# Editing a nanobody against a GyrI-like protein

A lone glutamate, set on a strand among histidines, tyrosines and phenylalanines, distinguished this site on a GyrI-like domain-containing protein from Bacillales. Helices and loops bordered the strands.

Target: MHRRLSDIPSVVSPEILLGLSYHAKLGGKGFTHYAAVKVANINKIPDHMVSLSVPKLTYAQTEHNKGQSVKHSYDNLYEWIRNEGYQENNVDGLTHFEQYPMKQDPYDTDPEFTILVPVTK

Starting nanobody: QVQLQESGGGLVQAGGSLRLSCKASGISLGNLIVTWYRQAPGKERELVALIEPSGLTQTVDSVKGRFTISRDNVQNTVYLEMNNLKPEDTAVYYCNALLPSGGVEYWGQGTQVTVSS

Backbone model:
């Protein structure tokens, strides 16, 4: 995504890289995880890219910092969701997504990011 | 250099079990999305199961309840436990590892699973 960012028209927040995760049964083929950027419109889709539409949702979120266990960050967030009386809201198969600083090294295997889980009460 | 090595394939009777392994060198699998794909002759490659860094696992409906994906971070290995195997499970199984933040993707060379009736 980083090397292709200039190919994408109408980018809204170029400082944020999105990682979207979907249930496998959404289509049953191809990718269940997408690296994406938010755009204002989808008039032109660059070669070897696709567009996704994410409805307006409510999210529980937390920050994941470098050196922390990713699994523990997710476990803590899901525990908080349960304790606060929320339920997961997996619209169109979206289970969660992550927001990464675009300036972060895309090859860093110990990244920082925000975790977002769609919820409802 | 990053490498993924699949193992554990072979010939098995219908109803039998196999455990596939995907061992990585040069990168830790704990921070990658690791996916098992399979491809039967003349068919498109299809997703079978995945495990995310979060520990979230998913399996496609055709193998749900029969296949289980797991990860051992100490051994840097992802497993696919395959039970109650059927002839339609015959395929080459591929391990894929994706770095979510960078879009970098690694593939193993595949391991053959053949289920005889």
């Amino acid at each position: 995504m980083h090397r292709r960012l200039s190919d994408i028209p109408s980018v809204v927040s170029p400082e944020i890289l999105l990682g979207l995760s979907y249930h496998a049964k959404l289509g049953g083929k191809g990718f269940t995880h997408y690296a994406a950027v938010k755009v204002a419109n989808i008039n032109k889709i660059p070669d070897h890219m696709v567009s996704l539409s994410v409805p307006k949702l409510t999210y529980a979120q937390t920050e994941h910092n470098k050196g922390q266990s990713v699994k523990h960050s997710y476990d803590n967030l899901y525990e908080w969701i349960r304790n606060e009386g929320y339920q997961e809201n997996n619209v169109d198969g979206l289970t969660h997504f992550e927001q990464y600083p675009m300036k972060q090294d895309p090859y860093d295997t110990d990244p920082e990011f925000t975790i977002l889980v769609p919820v409802t009460k | 250099q990053v490498q993924l090595q699949e193992s554990g394939g072979g010939l098995v009777q219908a109803g039998g079990s196999l455990r596939l392994s995907c061992k990585a060198s040069g990168i830790s699998l704990g921070n990658l999305i690791v996916t098992w794909y399979r491809q039967a002759p003349g068919k498109e490659r299809e997703l079978v199961a995945l495990i995310e860094p979060s520990g979230l696992t998913q399996t496609v409906d055709s193998v749900k309840g029969r296949f289980t994906i797991s990860r051992d971070n100490v051994q840097n290995t992802v497993y696919l436990e395959m039970n109650n195997l059927k002839p339609e499970d015959t395929a080459v199984y591929y391990c894929n590892a994706l770095l979510p933040s960078g879009g970098v993707e690694y593939w193993g060379q595949g391991t053959q699973v053949t289920v005889s009736s």

All structures and binding effects came from computational prediction, not measurement. Numbering is sequential along each chain, not by an antibody scheme.

The starting binder's CDR1 touched the target's Thr109, CDR2 reached its His23, Val70, Tyr74 and His96, and CDR3 lay against its Tyr100 and Tyr107. Each mutant was made from, and compared with, the incumbent, the best design so far.

## Leu50Asp and Leu99Asn

Computed for Leu50Asp with Leu99Asn: weaker binding to the target. No reliable pose emerged. CDR2's Leu50 had made no stable contact, but CDR3's Leu99 had rested on the target's Tyr107, a ring that probably suited leucine better than a polar amide.

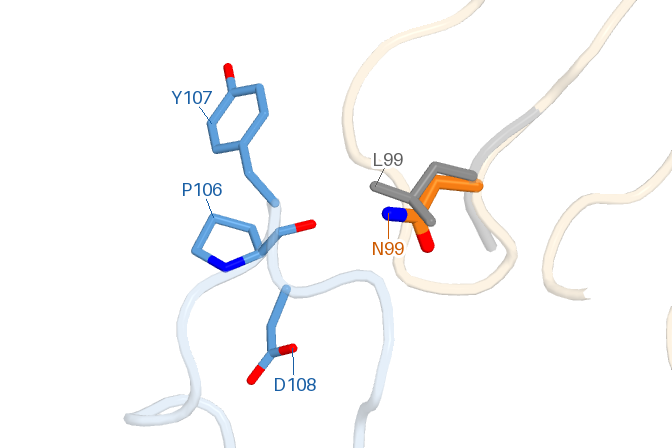
Leu99Asn overlaid on the earlier pose near target Pro106, Tyr107 and Asp108, with the old side chain gray, the new orange and target residues blue. Only one of the repeated predictions is pictured each time, with dashes for its possible hydrogen bonds; the discussion ignores those that don't recur across predictions.

## Ile27His and Pro53Arg

Here is what Ile27His and Pro53Arg did to this binder: they raised predicted affinity. In a shifted pose, CDR1's His27 still touched the target's Thr109. CDR2's Arg53 kept proline's contact with target Val70, adding a hydrogen bond to Tyr74 and a salt bridge to Glu98. Pairing that glutamate was a plausible source of the gain, and both edits were carried forward.

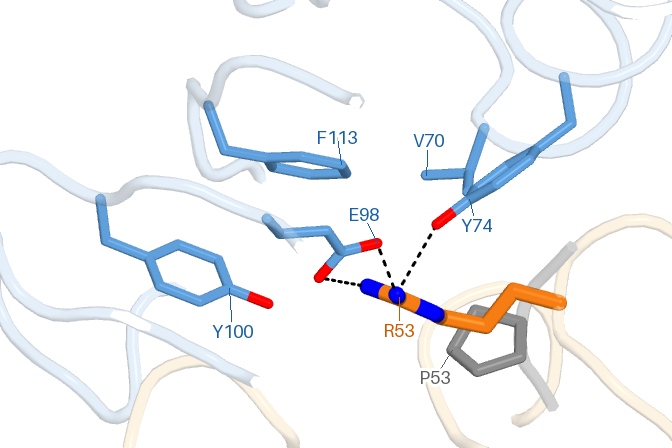
Pro53Arg with target Val70, Tyr74 and Glu98.

## Glu52Val and Tyr106Arg

With Glu52Val and Tyr106Arg, predicted binding weakened sharply, leaving no dependable pose. CDR2's Glu52 had hydrogen-bonded to the target's His23, which valine's side chain could not do. CDR3's Tyr106 had only grazed target Tyr107, so the lost glutamate was the likelier cause.

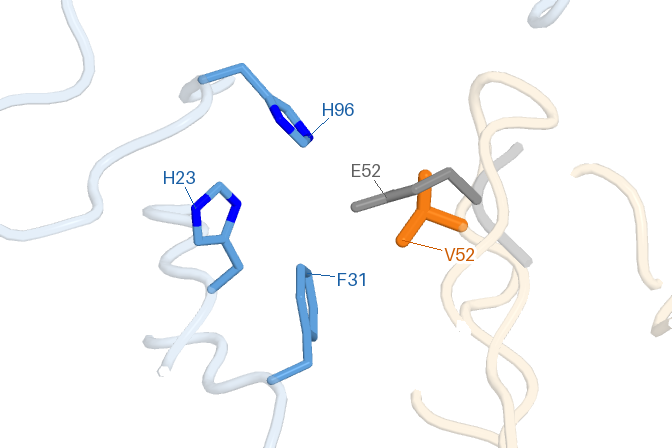
Glu52Val with target His23, Phe31 and His96.

## Asn31Leu, Gln58Asn and Ser101Ala

Computed for Asn31Leu, Gln58Asn and Ser101Ala: much tighter binding. In CDR1, Leu31 traded a hydrogen bond to the target's Thr109 backbone for packing against Thr109 and Pro111. In CDR3, Ala101 gave up a bond to target Pro106's backbone and nestled against Pro106 and Tyr100. CDR2's shorter Asn58 largely withdrew from target His23, while Arg53 gained target Phe113.

Nonpolar side chains apparently suited these proline and aromatic surfaces, though no edit could be credited alone. All three were kept.

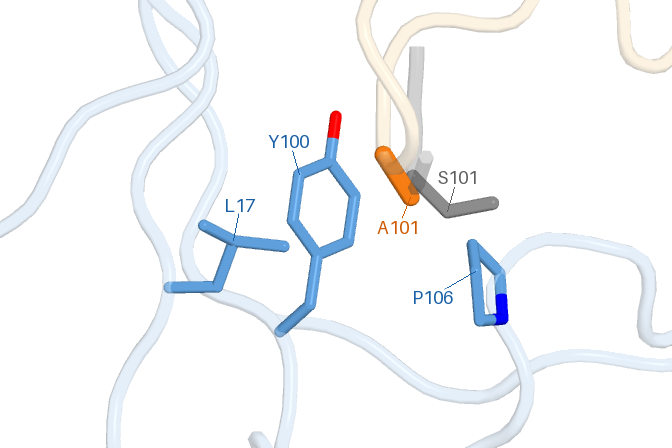
Ser101Ala with target Leu17, Tyr100 and Pro106.

## Leu50Val and Ser54Gly

Leu50Val and Ser54Gly raised predicted affinity. Both trimmed CDR2: Val50 retained the target's Phe31 but released His23, and Gly54 only skimmed the Tyr74 that serine had leaned on. Meanwhile the binder's Glu52 gained target Ser21 and Phe31, and its Ile33 regained target His33. Less bulk may have let these neighbours settle. This mutant became the incumbent.

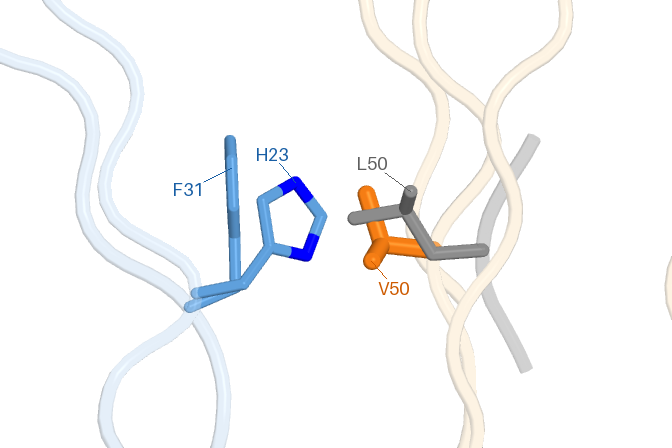
Leu50Val with target His23 and Phe31.

## Leu56Tyr and Leu99Asn

With Leu56Tyr and Leu99Asn, modelled binding fell steeply and the pose became uncertain. CDR2's Leu56 had fitted against the target's His23 and Thr95, where tyrosine may have been too large. Asn99 again removed a leucine from target Tyr107, and again a companion edit obscured its cost.

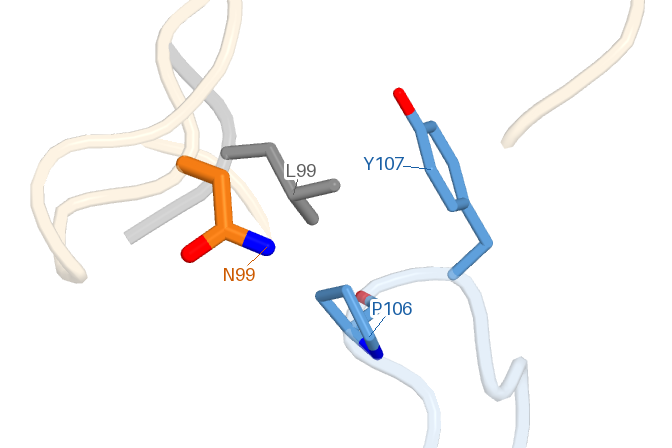
Leu99Asn overlaid on the earlier pose beside target Pro106 and Tyr107.

## Gly54Asn and Gly102Ala

Computed for Gly54Asn with Gly102Ala: much weaker binding. Where the glycines had made little contact, Asn54 hydrogen-bonded to the target's Tyr78 and His96, and CDR3's Ala102 met its Pro106 and Tyr107. However, the binder's Glu52 lost its packing against target His96 and Leu99 left Pro106. The new contacts seemingly came at the expense of established ones.

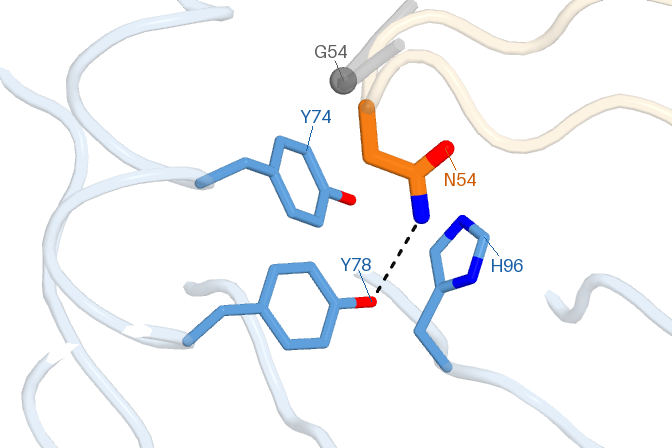
Gly54Asn with target Tyr74, Tyr78 and His96.

## Ile33Asn and Gly54Trp

Ile33Asn and Gly54Trp greatly lowered predicted affinity. CDR1's Ile33 had spanned the target's Phe31 and His33, whereas asparagine reached only Phe31. Trp54 lay against target Tyr74 and Tyr78, but the binder's Glu52 lost target Ser21 and His96, suggesting that the large ring displaced CDR2.

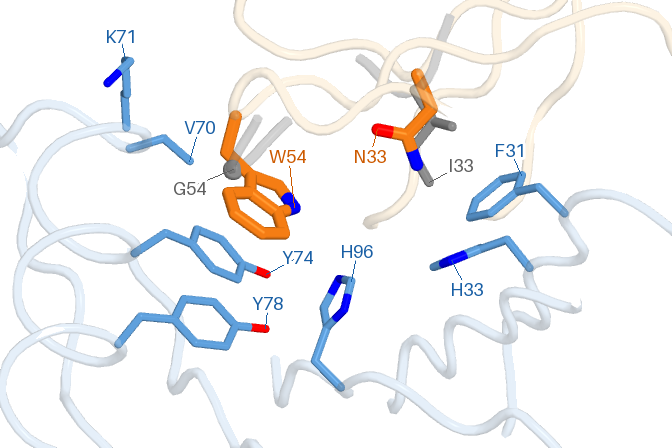
Gly54Trp and Ile33Asn with target Phe31, His33, Tyr74 and Tyr78.

## Leu31Tyr, Arg53Lys and Leu98Ile

With Leu31Tyr, Arg53Lys and Leu98Ile, predicted binding weakened. Tyr31 kept leucine's contacts and added the target's Val70. Lys53 preserved the salt bridge to target Glu98 and bonded to Tyr100, while CDR3's Ile98 stayed on target His33. Apart from the binder's Leu56 leaving target Thr95, the contacts offered little explanation.

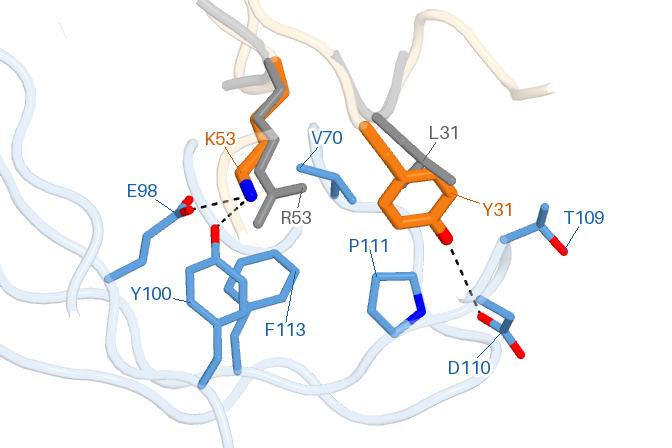
Arg53Lys and Leu31Tyr with target Val70, Glu98, Tyr100, Thr109 and Pro111.

## Ile33Phe, Arg53His and Pro100Ile

Computed for Ile33Phe, Arg53His and Pro100Ile: far weaker binding. Phe33 lost the target's Phe31. His53, shorter and usually neutral, reduced the salt bridge with target Glu98 to a hydrogen bond and missed Phe113. In CDR3, Ile100 pressed on target Gly19 and His33, where proline had sat lightly, but evidently did not compensate.

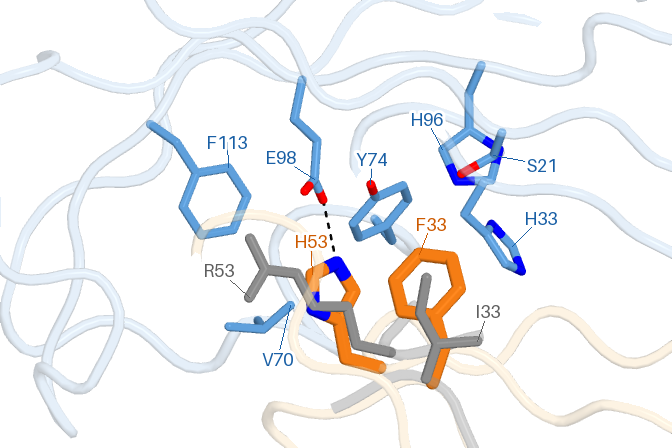
Arg53His and Ile33Phe with target His33, Val70, Glu98 and Phe113.

## Arg53Thr, Leu98Val and Gly102Ala

Arg53Thr, Leu98Val and Gly102Ala lowered predicted affinity. Thr53 had neither the charge to pair with the target's Glu98 nor the length to reach Phe113, and Val98 drew back from target His33. These losses probably outweighed anything Ala102 gained against target Pro106 and Tyr107.

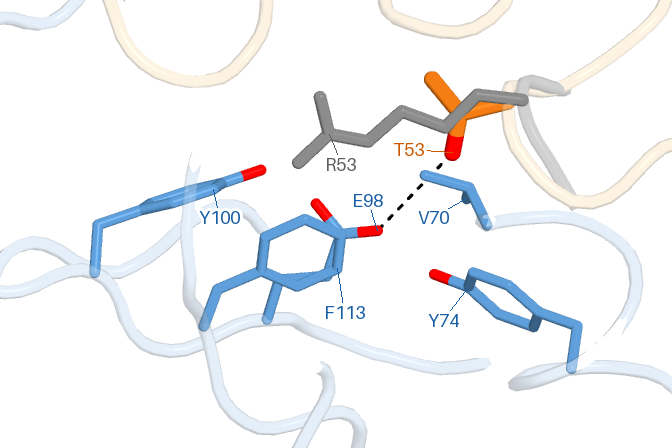
Arg53Thr with target Val70, Glu98 and Phe113.

## His27Ile, Leu29Ser and Gly102Ala

With His27Ile, Leu29Ser and Gly102Ala, predicted binding improved. Restoring Ile27 removed a hydrogen bond to the target's Tyr107 backbone, and CDR1's position 29 made no lasting contact before or after. Ala102 added a methyl against target Pro106 and Tyr107, and the binder's Val104 returned to Tyr107.

Closer packing on this loop was a reasonable explanation, implying that alanine's companions had caused the earlier losses, though it was never tested alone. All three edits were carried forward.

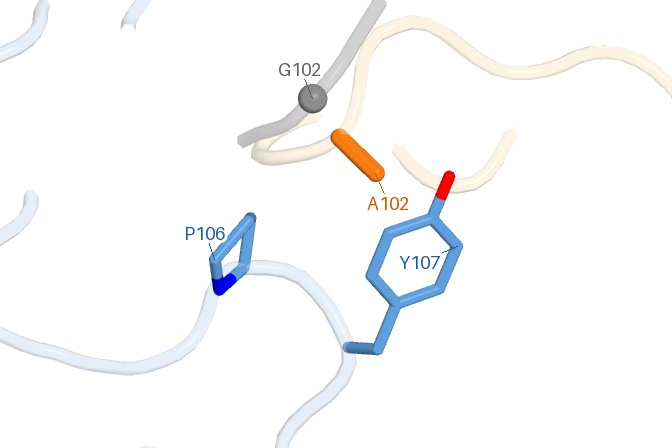
Gly102Ala with target Pro106 and Tyr107.

## Leu99Pro and Pro100Phe

Computed for Leu99Pro with Pro100Phe: much weaker binding. Pro99 stayed on the target's Tyr107, and Phe100 reached its Tyr100 and Phe113, but the binder's Arg53 lost target Val70 and Phe113. The new ring may have competed with arginine, and moving the proline may have reshaped CDR3.

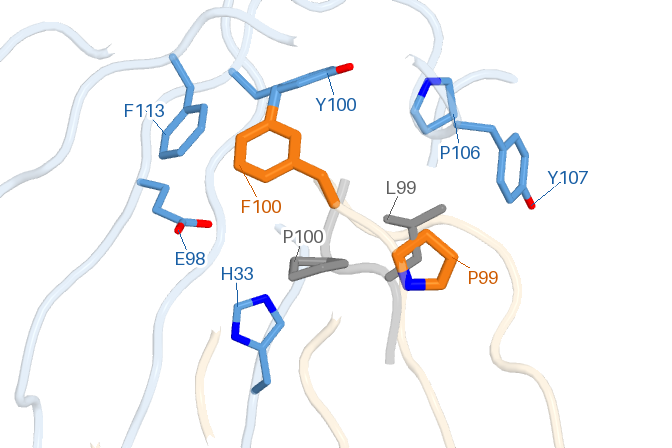
Pro100Phe and Leu99Pro with target Tyr100, Tyr107 and Phe113.

## Gly30Thr and Pro100Val

Gly30Thr and Pro100Val cut predicted affinity sharply. CDR1's Thr30 lost glycine's faint contact with the target's Val70. Val100 engaged target Tyr100, yet the binder's Arg53 left Val70 and its Val104 left target Tyr107. Glycine and proline have unusual backbone preferences, so either may have been maintaining loop shape.

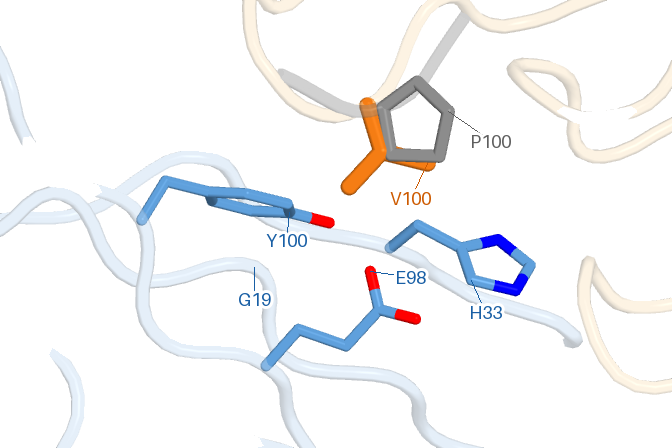
Pro100Val with target His33, Glu98 and Tyr100.

## Ile33Leu, Arg53Thr and Leu99Trp

With Ile33Leu, Arg53Thr and Leu99Trp, modelled binding deteriorated severely, and no trustworthy pose remained. The edits removed the partner of the target's Glu98 and altered the side chains facing its Phe31, His33 and Tyr107. Their separate costs could not be distinguished.

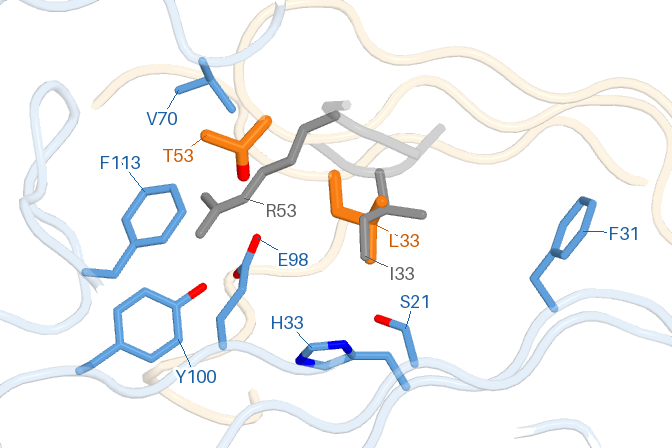
Arg53Thr and Ile33Leu with target Phe31, His33, Glu98 and Phe113.

## Gly54Tyr, Leu56Ile and Ala101Met

Computed for Gly54Tyr, Leu56Ile and Ala101Met: far weaker binding. Tyr54 engaged the target's Val70, Tyr74 and His96, and Met101 extended to its Pro111. The pose moved, with Ile56 losing leucine's contacts, Leu31 leaving target Pro111, and Glu52 leaving target Ser21 and His96. Added bulk appeared to crowd out existing partners.

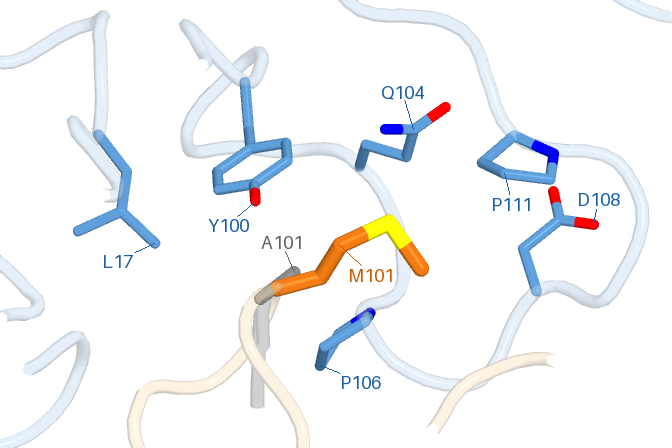
Ala101Met with target Tyr100, Pro106 and Pro111.

## Glu52Met, Gly54Ser and Ala101Gly

Glu52Met, Gly54Ser and Ala101Gly greatly reduced predicted affinity and left the pose unresolved. Methionine could not reproduce glutamate's hydrogen bonds to the target's Ser21 and His23. Gly101 removed the methyl facing target Tyr100 and Pro106, and Ser54 reversed part of an earlier gain.

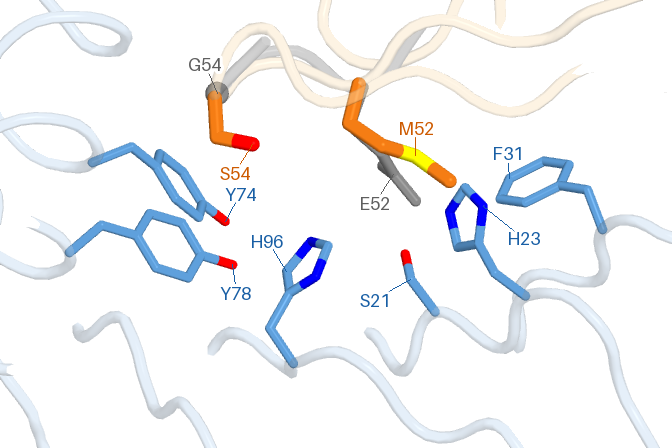
Glu52Met and Gly54Ser overlaid on the earlier pose near target Ser21, His23, Tyr74 and His96.

## Leu31Trp, Glu52Thr and Gly54Phe

With Leu31Trp, Glu52Thr and Gly54Phe, predicted binding dropped heavily, without a credible pose. Threonine was probably too short to bridge the target's Ser21 and His23, while large rings at binder positions 31 and 54 may have crowded target Pro111 and Tyr74.

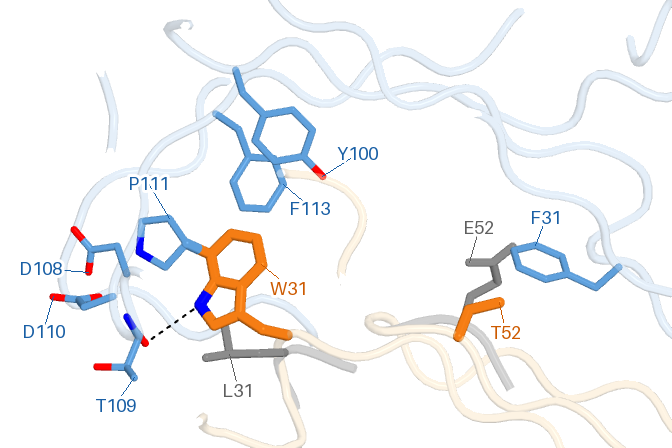
Leu31Trp and Glu52Thr with target Phe31, Thr109 and Pro111.

## Ile33Val and Arg53Lys

Computed for Ile33Val with Arg53Lys: much weaker binding. Val33 no longer reached the target's His33. Lys53 kept the salt bridge to target Glu98 but lost Phe113, and the binder's Glu52 lost target Ser21. Both lysine mutants fared worse, hinting that arginine's broad, flat tip mattered beyond its charge, although neither isolated that edit.

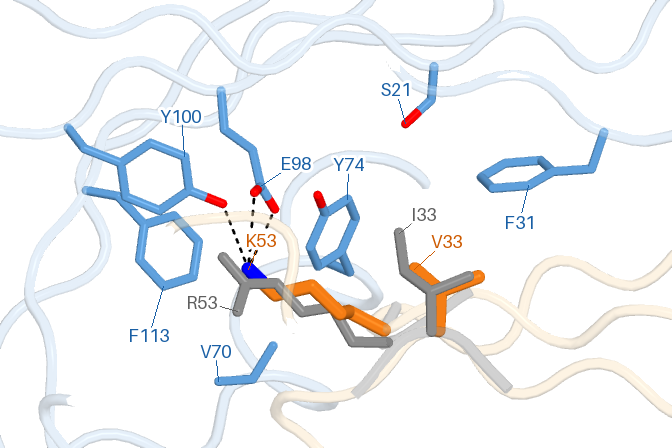
Arg53Lys and Ile33Val with target Phe31, Val70, Glu98 and Phe113.

## The resulting design and its interface

The best design was the mutant made by His27Ile, Leu29Ser and Gly102Ala. It was predicted to bind far better than the start, with a confidently modelled interface, and differed from it by Leu29Ser, Asn31Leu, Leu50Val, Pro53Arg, Ser54Gly, Gln58Asn, Ser101Ala and Gly102Ala.

Final nanobody: QVQLQESGGGLVQAGGSLRLSCKASGISSGLLIVTWYRQAPGKERELVAVIERGGLTNTVDSVKGRFTISRDNVQNTVYLEMNNLKPEDTAVYYCNALLPAAGVEYWGQGTQVTVSS

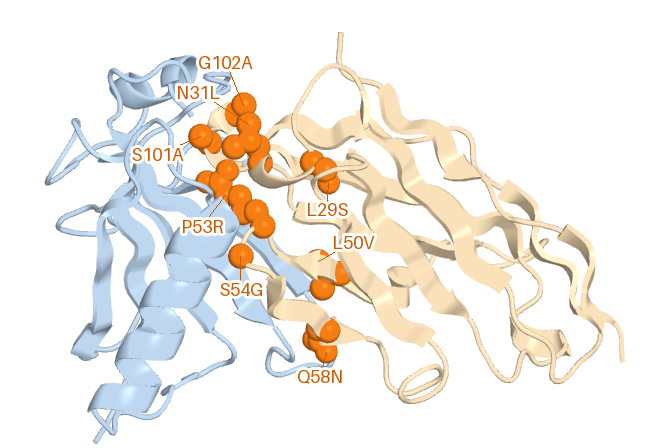
The final complex, with the target pale blue, the binder pale orange and side chains differing from the start as orange spheres.

Because edits always came in groups, each positional preference was an inference. In CDR2, the predictions favored two long, charged residues: Arg53, pairing with the target's Glu98 beside Val70 and Phe113, and Glu52, bonding to its Ser21 and His23. Around them they favored Val50 on target Phe31, Leu56 on target His23 and Thr95, and no side chain at binder position 54.

Elsewhere they favored modest nonpolar side chains: Leu31 on the target's Thr109 and Pro111, Ile33 across its Phe31 and His33, Leu98 on its His33, and Leu99, Ala101, Ala102 and Val104 around its Tyr100, Pro106 and Tyr107.

The predictions disfavored replacing the binder's Glu52, Arg53, Ile33 or Pro100, making position 99 polar, and putting large rings at 31 or 54. Extra contacts that displaced established ones repeatedly accompanied weaker predicted binding.